Mutating a minibinder against a Blautia PadR regulator

The target is a PadR family transcriptional regulator from Blautia, or possibly one domain of it. The site spans a helix, neighbouring strands and nearby loops, and mixes tyrosines with charged side chains. The binder is a 73-residue minibinder.

Target sequence: MPKYCEKYKKGSLEMLFLKLLSEGDFYGYELAKLFNHLSDNVITLSAGNMYPTLYKLEEKGYIRSYEKTVGKRMKRVYYHLTEEGRKELQEMLEDYERVVNATNAILNFRKEELKEMIL

Starting binder: DPLLEILRYNVDYFARLFFRLRREGASDEALDAFRRALREARARFADDPDFDAAQVDDLLADPDFQRPPRRRR

All the structures and binding outcomes here are computed, and none has been measured. Mutations are always in the binder, and each mutant is built on and compared with the running best, initially the starting design.

The first mutant, R16Q/D50F, has lower predicted affinity. Arg16, on the binder's second helix, lies against the target's Tyr51 and Val77, forms a salt bridge with Glu58 and hydrogen bonds with Tyr55, Ser65 and Tyr79. The shorter, neutral glutamine keeps only Tyr51. In a binder loop, Phe50 still touches the target's Arg73 but cannot pair with its charge as Asp50 does. Either loss could matter.

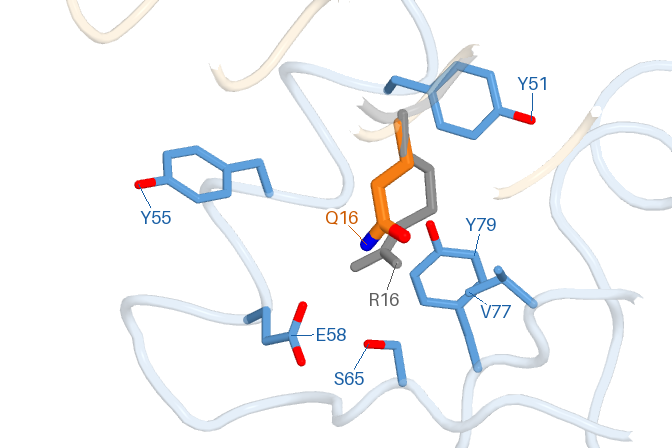
R16Q with the target's Tyr51, Tyr55, Glu58, Ser65, Val77 and Tyr79; in the close-ups the old side chain is gray, the new one orange and the target's residues blue. The close-ups each come from a single predicted structure, whose polar contacts are dashed; some don't hold up in repeat predictions, and the text doesn't count them.

With F19E/D62E, predicted binding is greatly reduced. Phe19, also on the second helix, covers the target's Ala47, Gly48 and Tyr51. Glutamate reaches the same residues, but probably pays for putting a charge on a largely nonpolar patch. Glu62 keeps the loop aspartate's hydrogen bond to the target's Ala47 backbone, while the binder's nearby Asp64 loses the target's Ser46 and Gly48.

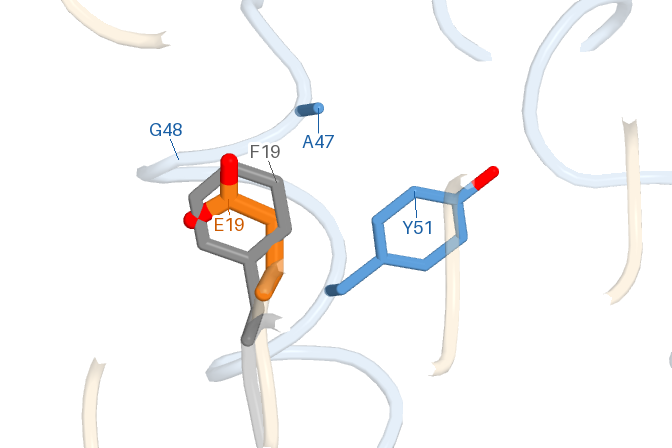
F19E with the target's Ala47, Gly48 and Tyr51.

R23K/D50L/D64S leaves predicted binding essentially unchanged. Position 23 only grazes the target with either side chain. Leu50 gives up the salt bridge to the target's Arg73, and Ser64 trades a hydrogen bond with the target's Ser46 for one with the Gly48 backbone. The original bonds at these loop positions seem dispensable, unless the effects cancel.

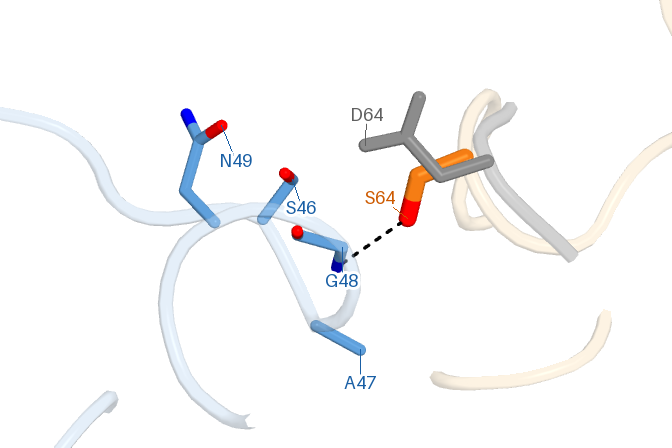
D64S with the target's Ser46, Ala47, Gly48 and Asn49.

Predicted affinity decreases for D52E/D58Q. Glu52, in a loop, stays against the target's Met74 and adds a salt bridge to Arg76. On the fourth helix, Gln58 still touches the target's Tyr29 but loses the aspartate's hydrogen bond to it, and the binder's Asp12 loses its bond to the target's Val77 backbone. A new salt bridge does not guarantee a net gain.

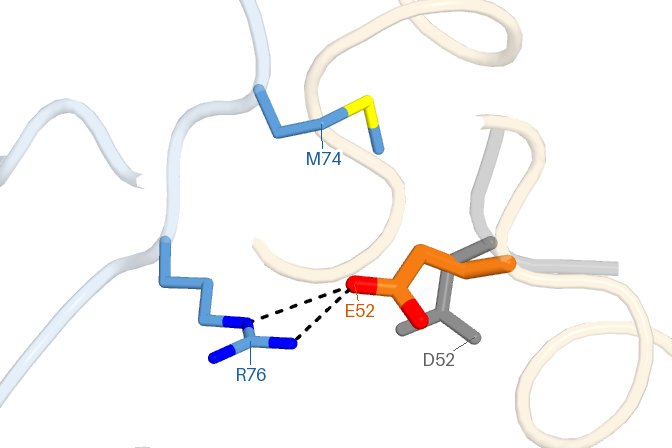
D52E with the target's Met74 and Arg76.

Y9W/D64T makes no real difference to predicted binding. Trp9, on the first helix, lacks the tyrosine's hydrogen bond to the target's Arg73, yet still rests on that arginine and keeps the backbone pairing with Lys75. Thr64, like serine, bonds to the target's Gly48 backbone. An aromatic ring may be enough at position 9.

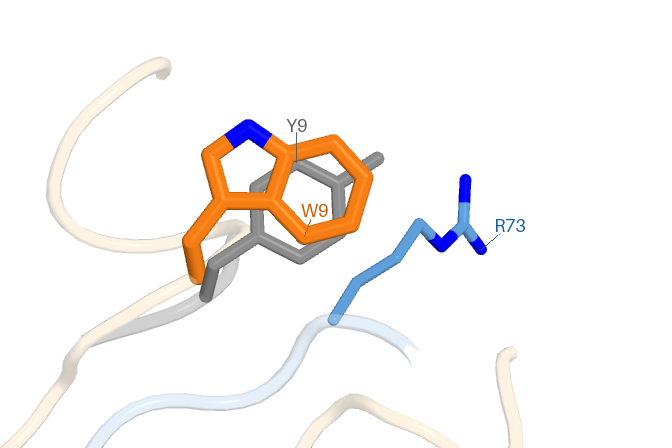
Y9W with the target's Arg73.

Y13N/F19L/D62V is expected to be a much weaker binder. It cannot be placed reliably on the target, so its contacts are unknown. Tyr13 only brushes the target's Glu67 and Val77, which shifts suspicion to the loss of Phe19's broad ring or of Asp62's hydrogen bond to the target's Ala47.

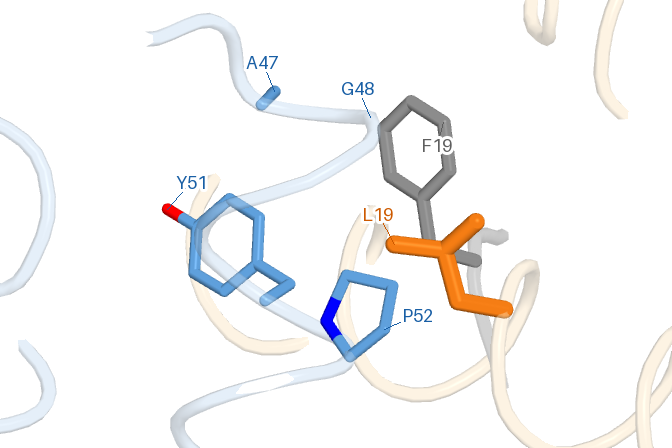
F19L with the target's Ala47, Gly48, Tyr51 and Pro52.

For Y13E/Q55E, predicted affinity increases. Glu13 makes almost no contact, much like the tyrosine. Glu55, on the fourth helix, keeps the glutamine's packing against the target's Tyr29 and adds a salt bridge to Arg76, which the binder's Asp12 now pairs with too. Gathering acids around that arginine is the likely benefit, although the mutations are not tested separately. Both are carried forward in the new running best.

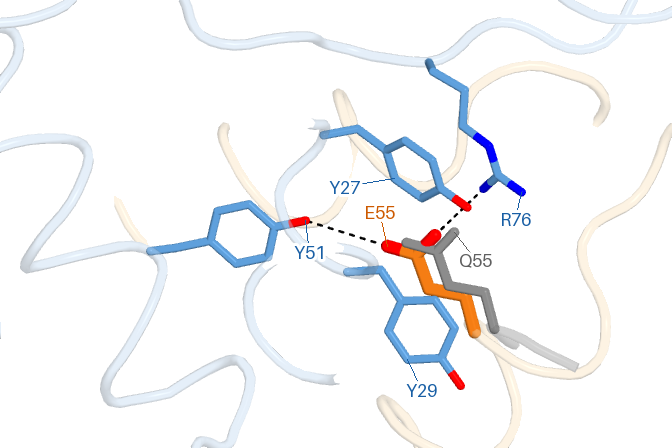
Q55E with the target's Tyr27, Tyr29, Tyr51 and Arg76.

R20F/F51I/E55Y lowers predicted affinity sharply. Phe20 lies on the target's Tyr55 as the arginine does, and binder position 51 remains marginal to the target's Met74. The binder's new Tyr55 touches the target's Tyr29 and hydrogen bonds to Tyr51, but neither it nor Asp12 forms a salt bridge with the target's Arg76. That fits a need for negative charge here, though the other mutations may contribute.

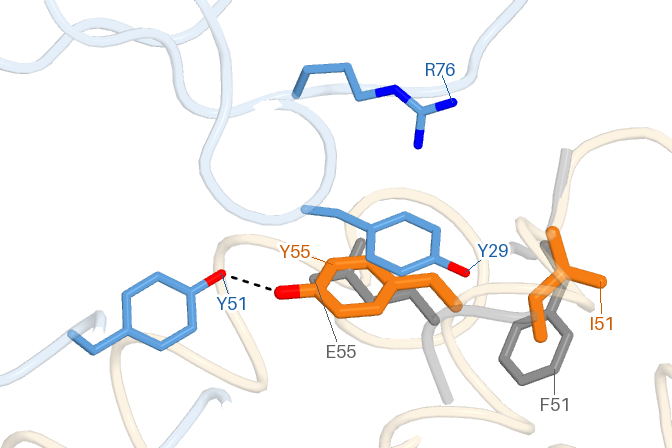
E55Y and F51I with the target's Tyr29, Tyr51 and Arg76.

Predicted binding holds about level with E13K/D58L/D64L. Lys13 gains a salt bridge to the target's Glu67, Leu58 touches the target's Tyr29 without a hydrogen bond, and Leu64 sits on the target's Gly48 as the aspartate does. Position 13 evidently accepts either charge. The Tyr29 bond is not indispensable either, so its loss alone may not explain D52E/D58Q.

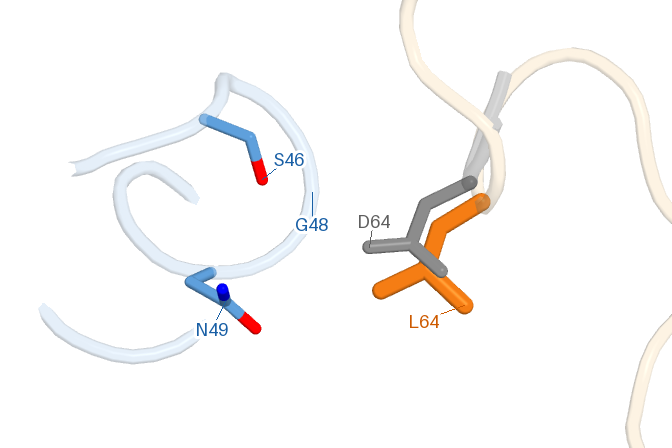
D64L with the target's Ser46, Gly48 and Asn49.

R16K/D50Y/D58N has far lower predicted affinity, and no dependable bound arrangement emerges. The mutations remove the arginine that bonds to the target's Tyr79, along with the aspartates facing the target's Arg73 and Tyr29. Positions 50 and 58 have each tolerated leucine, so Arg16 is the leading suspect, perhaps compounded by the other losses.

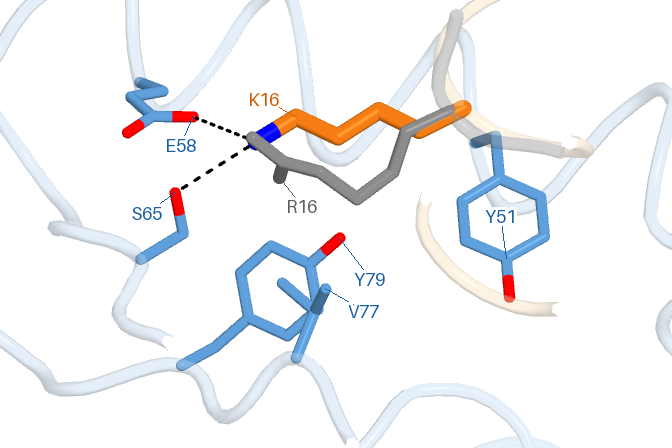
R16K with the target's Tyr51, Glu58, Ser65, Val77 and Tyr79.

With Y9W/D12L/E13L, predicted affinity falls steeply, and the binder's placement is again uncertain. Trp9 was tolerated earlier and position 13 has been permissive, which points to D12L. Asp12, early in the second helix, pairs with the target's Arg76 and hydrogen bonds to the Val77 backbone. A leucine side chain can do neither.

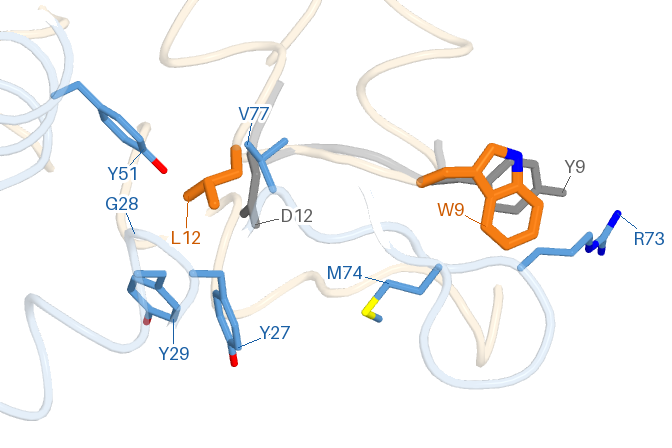
D12L and Y9W laid onto the earlier design's pose, with target residues including Tyr29, Tyr51, Arg73, Met74 and Val77.

R16Y/R23K is expected to be a weaker binder. Tyr16 packs against the target's Tyr51 and Tyr55 and hydrogen bonds to Glu58, but misses the arginine's contacts with Val77 and Tyr79. Further along the helix, Arg23 forms a salt bridge with the target's Glu59 in the running best, whereas Lys23 just lies on Tyr55. Since R23K appeared in a neutral mutant, position 16 is the likelier cause.

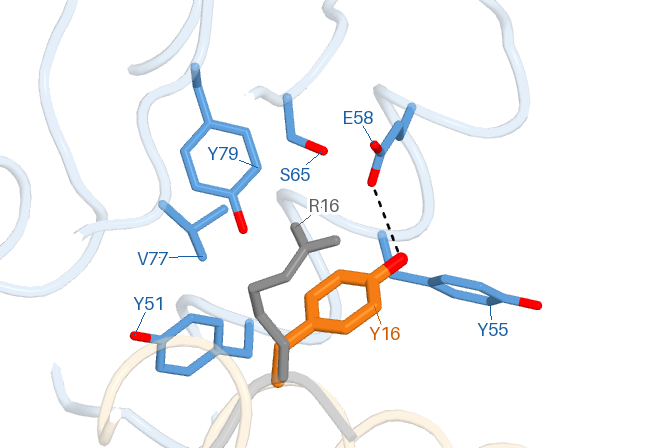
R16Y with the target's Tyr51, Tyr55, Glu58, Ser65, Val77 and Tyr79.

D12Q/R22E reduces predicted binding severely. Gln12 keeps the hydrogen bond to the target's Val77 backbone and even reaches Tyr27, but loses the salt bridge to Arg76, as do the binder's Asp52 and Glu55. Arg22 only skims the target's Gly48, and Glu22 has no lasting contact. The acidic cluster seems to depend on the charge at position 12, though the charge reversal at 22 could also count.

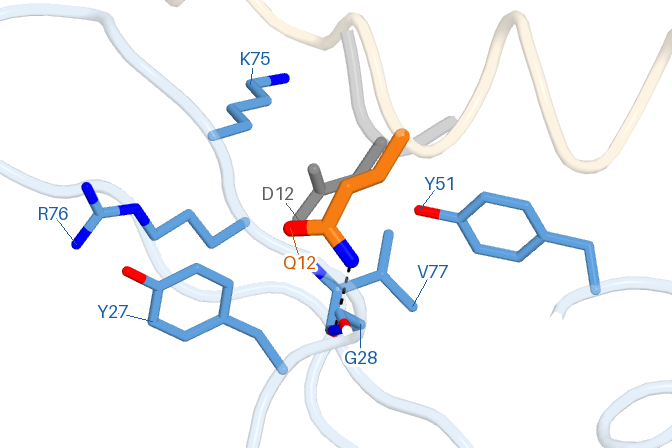
D12Q with target residues including Tyr27, Lys75, Arg76 and Val77.

Predicted binding is improved by P2E/D50E/R67I. Binder positions 2 and 67 have no persistent target contact before or after. At 50, the aspartate's salt bridge to the target's Arg73 gives way to a glutamate that packs against Gly71 and Lys72 and hydrogen bonds to the backbone of Lys72, Arg73 and Met74. The extra methylene plausibly lets the carboxylate reach that loop's amide groups, although indirect effects from the other mutations remain possible. All three go into the new running best.

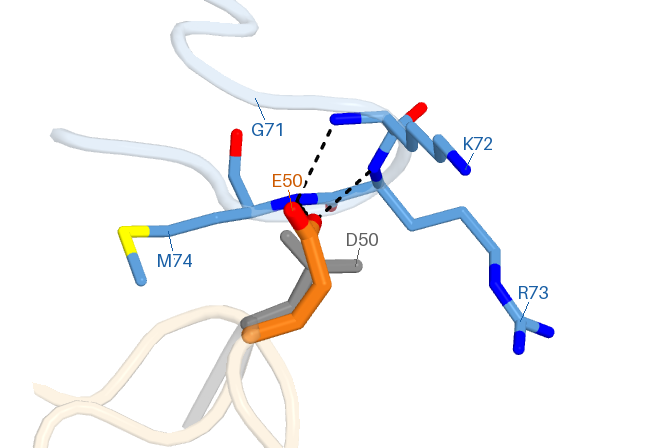
D50E with the target's Gly71, Lys72, Arg73 and Met74.

R16V/D62F is predicted to bind far more weakly. Valine touches only the target's Tyr51, giving up Arg16's contacts with Glu58, Ser65, Val77 and Tyr79. Phe62 lies against the target's Ser46 and Ala47 without the aspartate's backbone hydrogen bond, and Glu50 loses part of its hold on the target loop. Greasy contact appears to be a poor trade for these polar bonds.

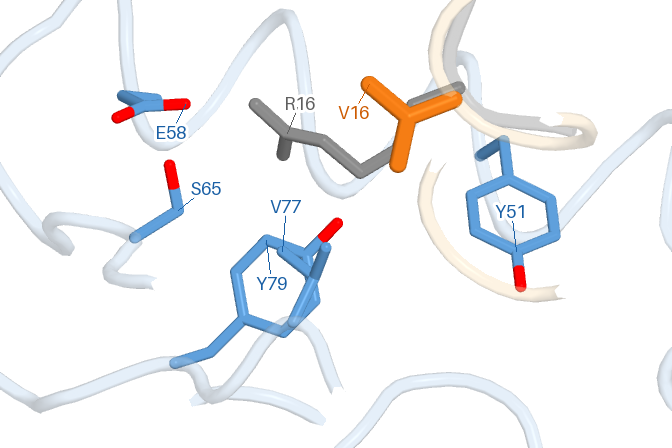
R16V with the target's Tyr51, Glu58, Ser65, Val77 and Tyr79.

For R16K/D52S, predicted affinity is lower. Lys16 keeps the target's Tyr51, Glu58 and Ser65 but loses Val77 and Tyr79, probably because its amine cannot span what a guanidinium group does. Ser52 hardly reaches the target's Met74 and Arg76, where Asp52 packs and forms a salt bridge. This mutant does have a defined pose, suggesting that R16K alone does not account for the earlier loss of one.

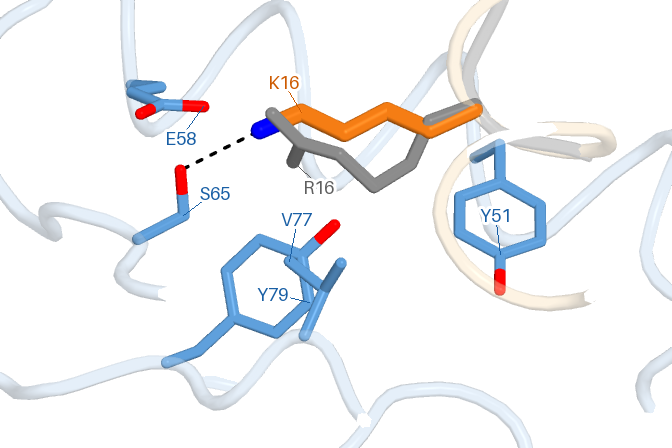
R16K with the target's Tyr51, Glu58, Ser65, Val77 and Tyr79.

The best design overall is the start plus P2E/Y13E/D50E/Q55E/R67I. Its predicted affinity is much higher than the start's, and its interface is modelled with confidence.

Final binder: DELLEILRYNVDEFARLFFRLRREGASDEALDAFRRALREARARFADDPEFDAAEVDDLLADPDFQIPPRRRR

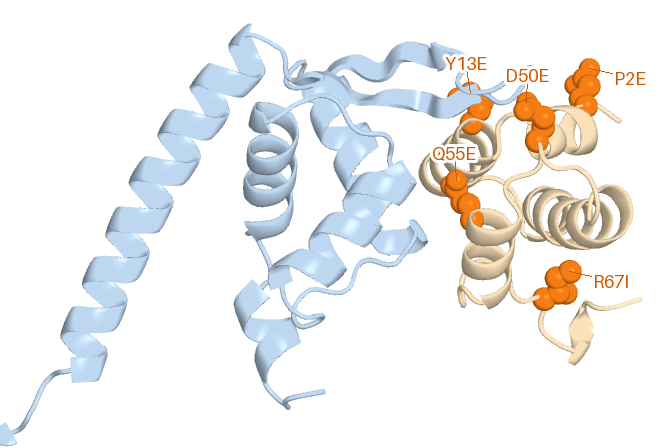
The whole final complex, with the target pale blue, the binder pale orange and the side chains that differ from the start as orange spheres.

Bearing in mind that no mutation is tested alone, the predictions favor acids facing the target's basic loop and strand. Binder Asp12, Asp52 and Glu55 surround the target's Arg76, and binder Glu50 reaches the backbone from Lys72 to Met74. They also favor arginine at binder position 16, linking the target's Tyr51, Glu58, Ser65, Val77 and Tyr79, and phenylalanine at 19, over the target's Ala47, Gly48, Tyr51 and Pro52. Asp62, bonded to the target's Ala47 backbone, is worth keeping, though it only ever changes alongside position 16 or 19.

There appears to be more freedom at binder positions 13 and 64, and some at 58, while position 9 accepts tyrosine or tryptophan. The predictions argue against replacing Arg16, even with lysine, against putting a charge or a smaller side chain at 19, and against neutralizing the acids around the target's Arg76.